Designing a nanobody against a Bacteroidota CRISPR-associated protein

The target is a CRISPR-associated protein from Bacteroidota: MLLNLSNHPSANWSAEQTNAACNRWGGVEDLPFPQIPPTWTTDEVELLAEQYVVKIRQLNPLAVHLMGELTFCFSLVAKLQQIGISCVASTTQRNTIDNPDGTKIASFRFVLFRHFAELYPR

The starting nanobody, numbered sequentially along its chain, is: QWQLVESGGGLVQAGGSLRLSCTASGFAVSTNYMGWYRQTAGNEREWVAFINREGSTKYADSVKGRFTISRDNAKNTVYLQMNSLKPEDTAVYYCAANIIGLDHLSWGQGTPVTVSS

Computed backbone of the complex, before any changes:
């Protein structure tokens, strides 16, 4: 299964995104993205990332979908790849719709899951 | 060390029903993700349904409302109840598992289903 570690619960995903994940990884399960206080140091972020490696390994995912606070995501991707767990992000296409009253609405369409680059090849 | 064995495939007329079984050995179906896929000639395997460790289920839109995935933990078996079958459901059906400790989906050998009009 794909482990969804983002602020977008899989229940709210489009059919296109759900089918893409299930076709490739057999299913989707949500793990809520943690709150990353803006006052935290690098060491505090690293400690949380270590705790999440333990959680994620116990869930036995084939891949982790990771979208959120940048410093935590980078730390966690590096740690997960070291133990052979693949990481992906979703890509979206932004469309803007102009209303007759002069307001604008943005919409987003899922395009694909993109792998994070391998930091530790071999 | 592990095995997945599908059964229950066959020939059925459109509008009919069929129940597929997948019996696991070497791991527990209750502690792993289990799912069903299907494949037609010349196409990639497509996801049909899954059941997670907690028993929650999801279905592809093409089968929603017609197919039901379930499990029997005592028999270490997962089922796919297929109702209101259509010719488009003709495929080889595969059981799949996300087995603890593996980095890929594990597959059975497949059971063919033919739906005639």
């Amino acid at each position: 299964m794909l482990l969804n570690l983002s602020n977008h619960p899989s229940a709210n995903w489009s059919a296109e995104q759900t089918n893409a994940a299930c076709n490739r990884w057999g299913g989707v399960e949500d793990l809520p993205f943690p709150q990353i206080p803006p006052t935290w140091t690098t060491d505090e972020v690293e400690l949380l990332a270590e705790q999440y490696v333990v959680k994620i390994r116990q869930l036995n995912p084939l891949a982790v979908h990771l979208m959120g606070e940048l410093t935590f995501c980078f730390s966690l991707v590096a740690k997960l790849q070291q133990i052979g767990i693949s990481c992906v992000a979703s890509t979206t296409q932004r469309n803007t719709i102009d209303n007759p009253d002069g307001t604008k609405i943005a919409s987003f369409r899922f395009v694909l899951f993109r792998h994070f680059a391998e930091l530790y090849p071999r | 060390q592990w095995q997945l064995v599908e059964s229950g495939g066959g020939l059925v007329q459109a509008g009919g029903s069929l129940r597929l079984s997948c019996t696991a050995s070497g791991f527990a179906v209750s502690t792993n993700y289990m799912g069903w896929y299907r494949q037609t000639a010349g196409n990639e395997r497509e996801w049909v349904a899954f059941i997670n460790r907690e028993g929650s289920t999801k279905y592809a839109d093409s089968v929603k409302g017609r197919f039901t995935i379930s499990r029997d933990n005592a028999k270490n078996t997962v089922y796919l109840q297929m109702n209101s079958l259509k010719p488009e459901d003709t495929a080889v059906y595969y059981c799949a598992a996300n087995i603890i400790g593996l980095d890929h989906l594990s597959w059975g050998q497949g059971t063919p289903v033919t739906v005639s009009s």

Every statement about binding here comes from a predicted interface, so structures and outcomes alike are computed rather than measured.

The first candidate, N32→A, is predicted to bind about as well as the starting design, which remains the reference. Neither asparagine nor alanine at this CDR1 position keeps in contact with the target, so the side chain probably has little to contribute. Elsewhere, binder N52 picks up a hydrogen bond to target E29, to no clear benefit.

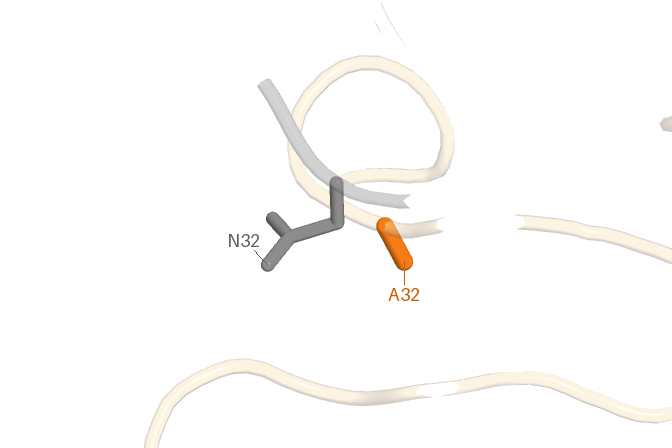
N32→A, with the old side chain in gray and the new one in orange; target residues, blue in these close-ups, are too distant to appear here. Each close-up shows one of several predicted models, with close polar atoms joined by dashes; some don't hold up in repeat predictions, and the text doesn't count them.

For the binder carrying Y33→V, the predicted association with the target is on par with the reference. The CDR1 tyrosine lies against target M1, G27 and E29 and hydrogen-bonds to E29, while the shorter valine reaches only M1. The lost contacts seem dispensable in this setting, but nothing is gained, so Y33 stays.

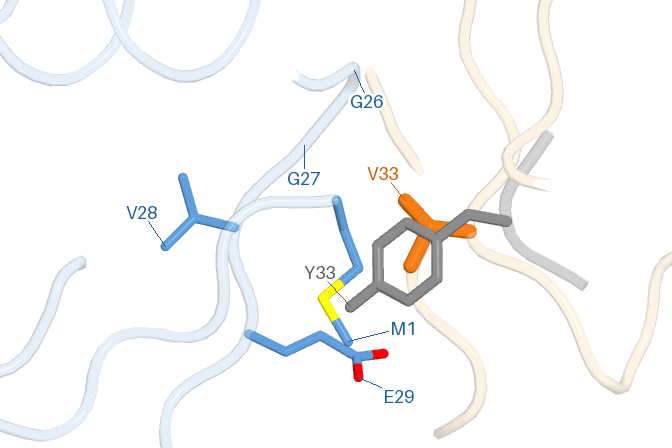
Y33→V beside target M1, G27 and E29.

With N98→F, the binder is expected to bind far less tightly. In the reference, this CDR3 asparagine hydrogen-bonds to the backbone of target M1 and rests against target L62. The variant cannot be placed reliably on the target, so its contacts are unknown. A plausible explanation is that phenylalanine adds a bulky ring while removing the amide that bonds to the backbone.

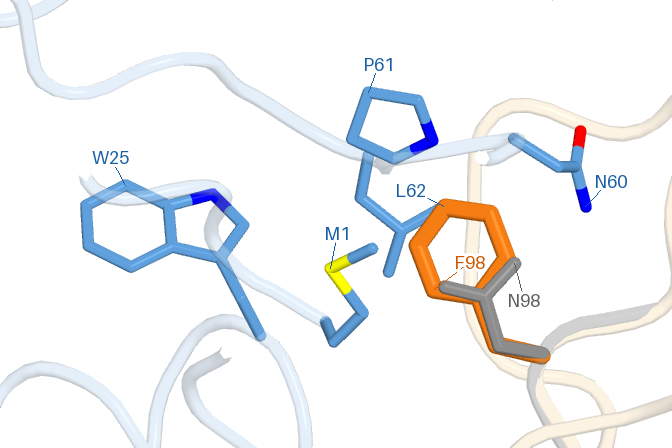
N98→F laid onto the reference pose, near target M1, N60 and L62.

The pair Y33→H/I99→H gives a much looser binder in the prediction, with no dependable bound arrangement. Y33 normally contacts target M1, G27 and E29, and I99 in CDR3 uses its backbone to hydrogen-bond to target N60. Histidine could in principle keep that backbone bond, so the contacts do not explain the loss, and neither substitution can be singled out.

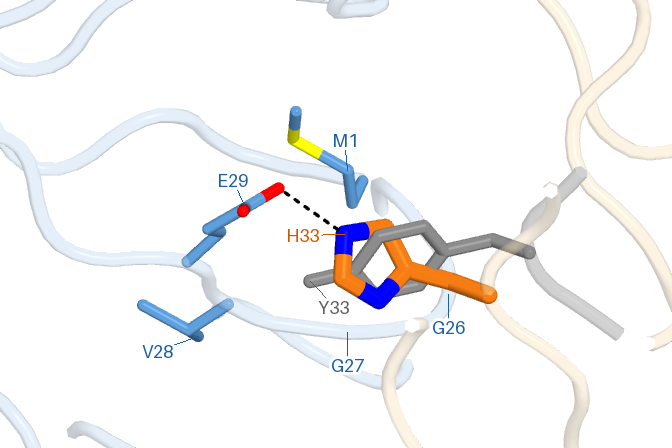
Y33→H with target M1 and the stretch from G26 to E29.

For the binder carrying I100→Y, the modelled association is about level with the reference. Isoleucine at this CDR3 position only grazes target N60, whereas the larger tyrosine settles against it. Laying a ring on this polar loop residue apparently adds little. An unfavorable approach between binder E54 and target E29 also disappears, yet the reference is unchanged.

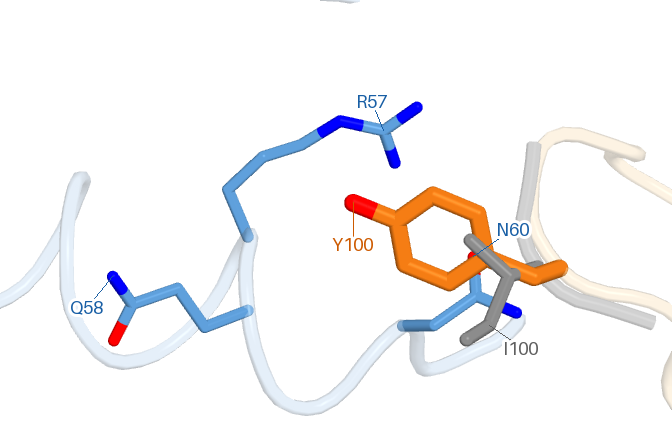
I100→Y near target R57, Q58 and N60.

With A28→T, the binder is expected to bind about as tightly as before. Threonine adds a hydroxyl and a branch to this CDR1 position, but neither it nor the original alanine has a lasting contact with the target. The site seems too remote to matter much, and the substitution is not kept.

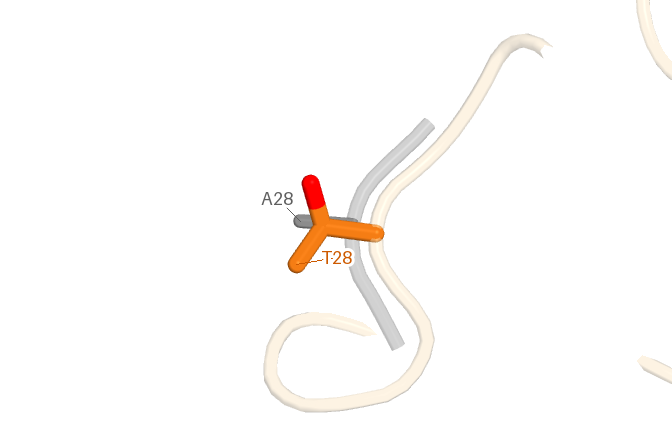
A28→T, with no target residue close enough to be drawn.

The candidate F50→M is predicted to be looser than the reference. The CDR2 phenylalanine covers target C22, in a helix, and G27, in the loop that follows. With methionine, the binder's placement becomes uncertain. Both side chains are hydrophobic, which suggests that shape matters: a flat, rigid ring can lie over the backbone a glycine leaves exposed, where a flexible chain may fit less well.

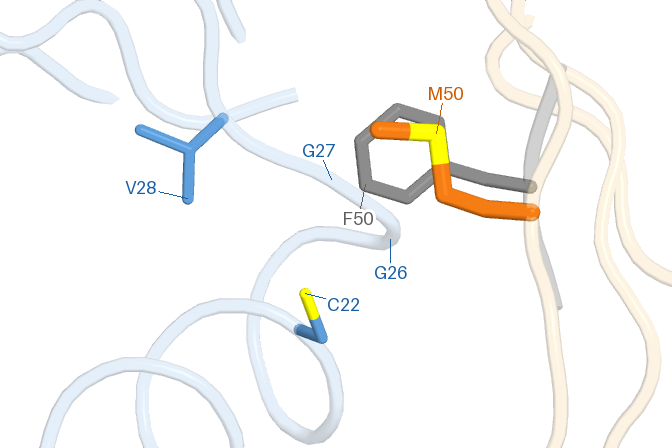
F50→M facing target C22, G26, G27 and V28.

For the binder carrying Y33→R/N98→W, association is computed to be strongly disfavored. The original residues both touch target M1, with Y33 also bonding to target E29, but the variant yields no trustworthy complex to compare. Arginine might seem a natural partner for that glutamate, yet it cannot be judged alone here. Tryptophan's bulk is a reasonable suspect, given the result with phenylalanine at the same position.

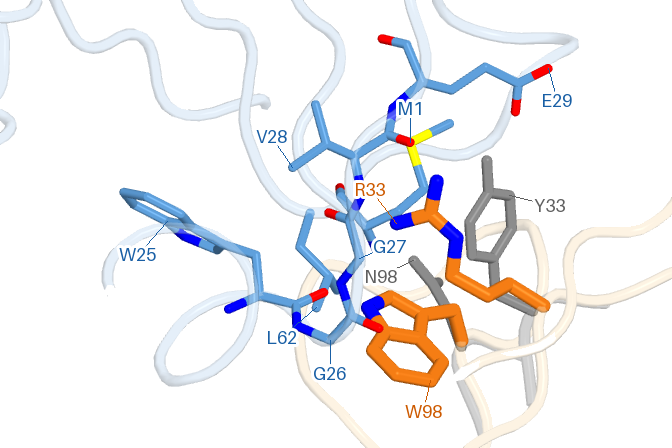
Y33→R/N98→W laid onto the reference pose, among target residues including M1, W25, E29 and L62.

With N98→Q, the binder is expected to bind more tightly, and this candidate becomes the reference. Glutamine preserves asparagine's hydrogen bond to the backbone of target M1 and its packing against L62, and it also bonds to the backbone of target N60. The amide is the same, carried one methylene farther out. That reach probably lets it bridge the target's N-terminus and the neighboring loop without the bulk of a ring.

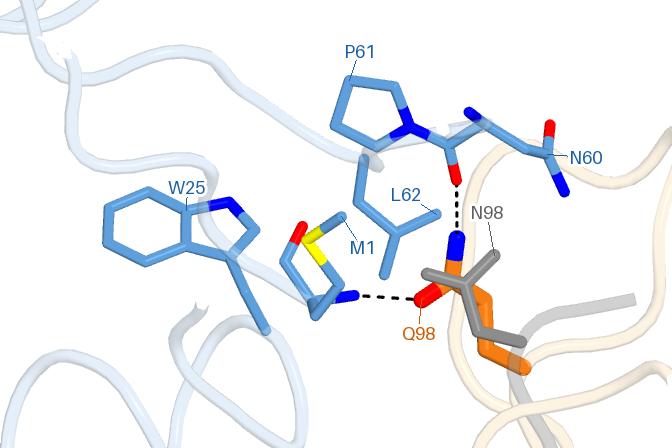
N98→Q with target M1, W25, N60, P61 and L62.

The combination Q98→N/D103→T is modelled as looser than the new reference. Returning to asparagine gives up the bond to the backbone of target N60, while CDR3 position 103 only brushes target L62 as either aspartate or threonine. The reversion is the likelier cause, since asparagine and glutamine have already been compared directly. Q98 stays.

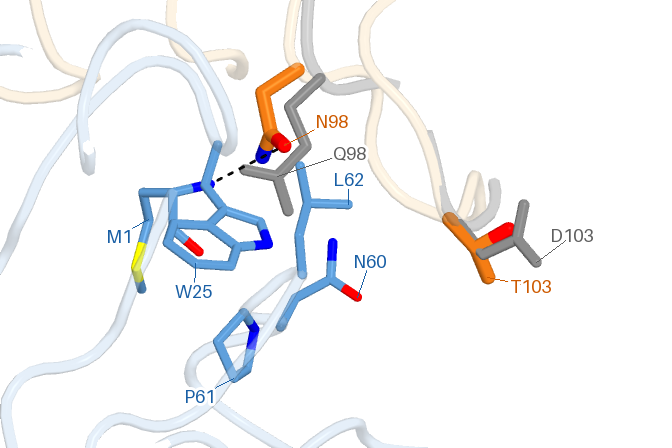
Q98→N/D103→T near target M1, N60 and L62.

For the binder carrying E54→Y/I100→P, predicted association is favored over the reference, and both substitutions are carried forward. E54 in CDR2 places a negative charge near target E29, an acidic residue on a strand. Tyrosine removes that charge, lies against E29 and hydrogen-bonds to it. Around it, binder R53 gains a salt bridge to E29, N52 loses its bond there, and Y33 shifts its packing from E29 toward target G27. Proline at 100 drops isoleucine's faint contact with target N60. Relief of charge repulsion is an appealing explanation, though proline might also help by stiffening CDR3, and the effects are not separated.

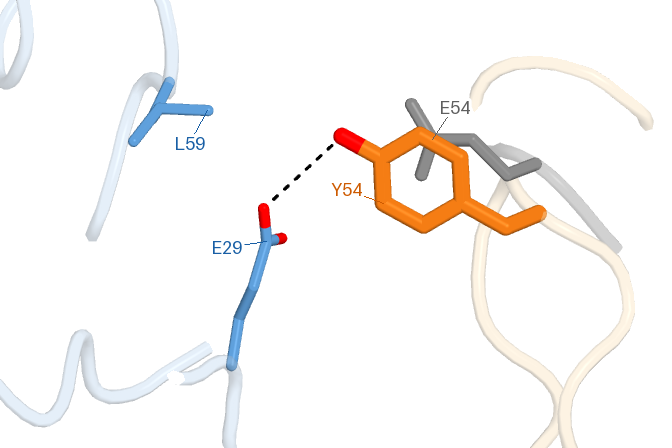
E54→Y beside target E29 and L59.

With R53→T, the binder is expected to bind less tightly. The CDR2 arginine forms the salt bridge with target E29 and hydrogen-bonds to the backbone of target L59, while short, neutral threonine holds on to neither. Binder Y54 also loses its bond to E29, and binder K58 leaves target T18. Binder Y33 and N52 regain their earlier contacts with E29, but these apparently cannot replace a long, positively charged side chain.

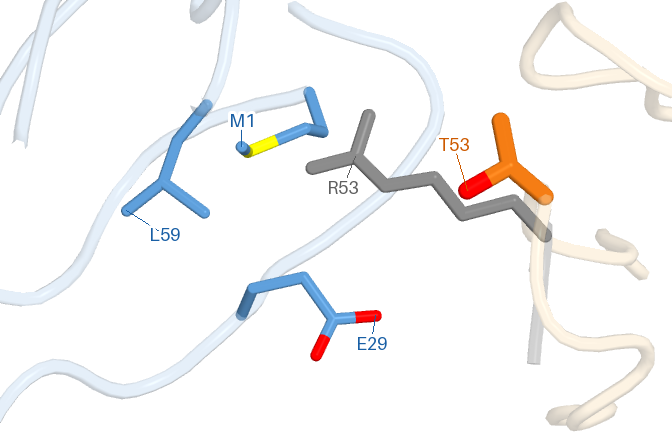
R53→T with target M1, E29 and L59.

The candidate L105→F is predicted to be far looser than the reference. This CDR3 leucine nestles against target W25, G26 and L62, and with phenylalanine no convincing bound position emerges. Since the side chain remains hydrophobic, the likely problem is fit: a space that suits a branched leucine may not accept a longer, rigid ring.

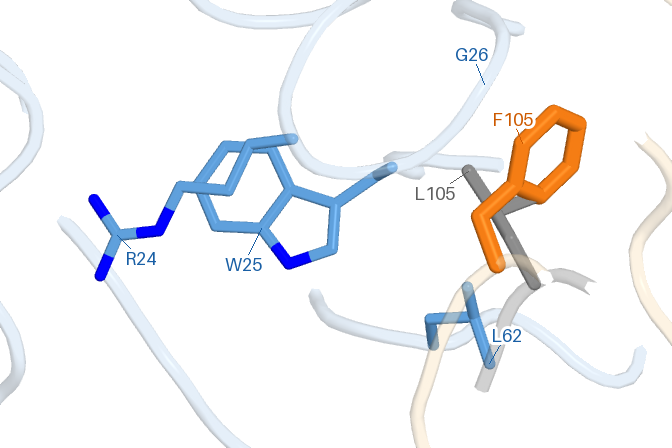
L105→F next to target R24, W25, G26 and L62.

For the binder carrying Y54→N/P100→Y, the computed association is much less favorable. Asparagine at 54 loses tyrosine's packing and hydrogen bond with target E29. Binder R53 also lets go of the backbone of target L59, and Y33 comes away from target G27. Tyrosine at 100 leans on target N60, which proline does not reach. Because Y100 made little difference earlier, suspicion falls on losing Y54 or P100, but this pair cannot tell them apart.

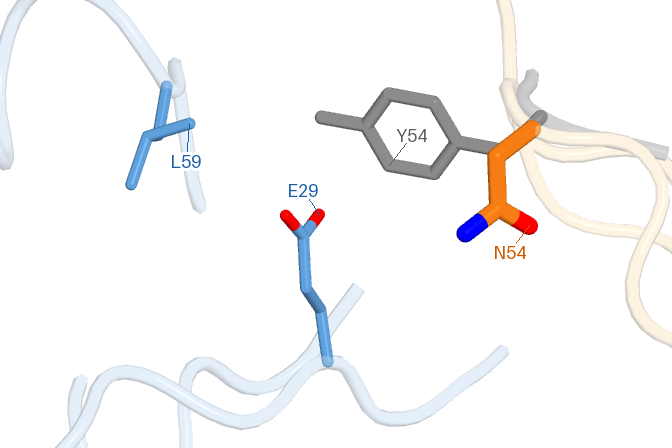
Y54→N beside target E29 and L59.

With F50→Y, the binder is expected to bind more tightly, making this candidate the reference. Tyrosine keeps the ring against target C22 and G27 and adds a hydrogen bond to the backbone of target V28, on the same strand as E29. Taken with the methionine result, this suggests that the ring supplies the fit and also holds the new hydroxyl within reach of a polar partner.

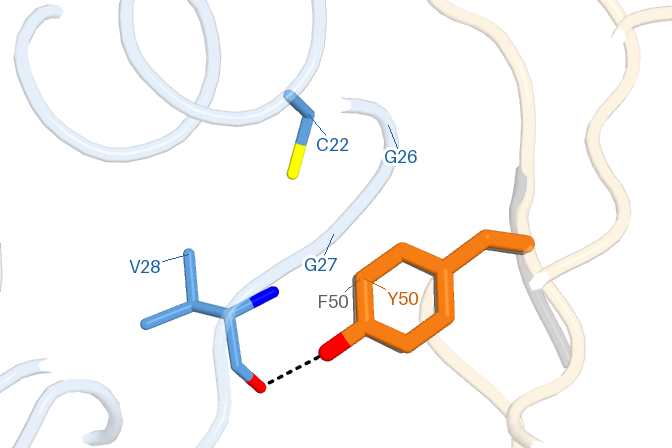
F50→Y facing target C22, G26, G27 and V28.

The pair Y33→N/Q98→H is predicted to be looser than the reference and is not kept. Asparagine at 33 still touches target M1 but loses tyrosine's contacts with G27 and E29. Histidine at 98 sits against target N60 and L62 and retains the bond to the N60 backbone, but gives up the one to M1. Binder Y54 loses its bond to target E29 as well. The thinner hydrogen-bond network may explain the decline, though either substitution could be responsible.

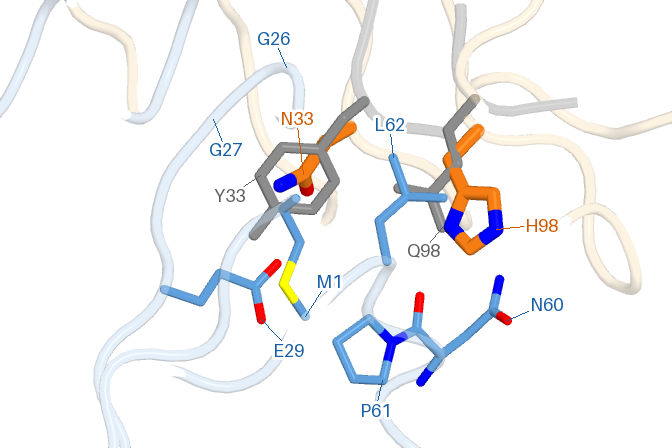
Y33→N/Q98→H among target residues including M1, G27, E29, N60 and L62.

The best design overall carries F50→Y/E54→Y/N98→Q/I100→P. It is predicted to bind far better than the starting nanobody, with moderate confidence in the modelled interface. Its sequence is: QWQLVESGGGLVQAGGSLRLSCTASGFAVSTNYMGWYRQTAGNEREWVAYINRYGSTKYADSVKGRFTISRDNAKNTVYLQMNSLKPEDTAVYYCAAQIPGLDHLSWGQGTPVTVSS

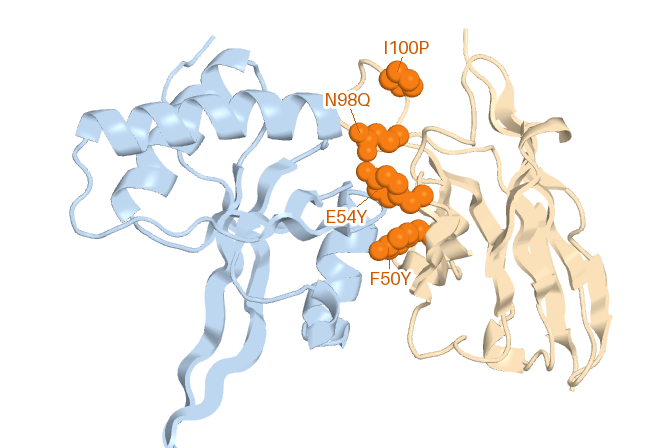
The whole final complex, with the target in pale blue, the binder in pale orange and the side chains that differ from the start as orange spheres.

The predictions favor a binder that hydrogen-bonds to this target's exposed backbone while preserving the packing around it. At binder position 98 that means glutamine, which spans target M1 and N60. At 50 it means tyrosine, which covers target C22 and G27 and bonds to V28. Around acidic target E29, the favored arrangement is a positive arginine at 53 beside a neutral tyrosine at 54, the latter introduced together with proline at 100. Leucine at 105 suits the patch formed by target R24, W25, G26 and L62.

Binder Y37, W47 and K58 complete the interface along the target helix from T18 to N23, although no candidate tests them. Y33 contacts target M1, G27 and E29, but valine does about as well in the starting design. The substitutions at binder positions 28 and 32, away from the target, make little predicted difference.

The predictions argue against large rings at 98 and 105, against trading the ring at 50 for a flexible chain, against a short neutral residue at 53, and probably against a negative charge facing target E29. The clearest single gains come from small extensions, a methylene or a hydroxyl, that keep a side chain's existing contacts and bring the target's backbone within reach.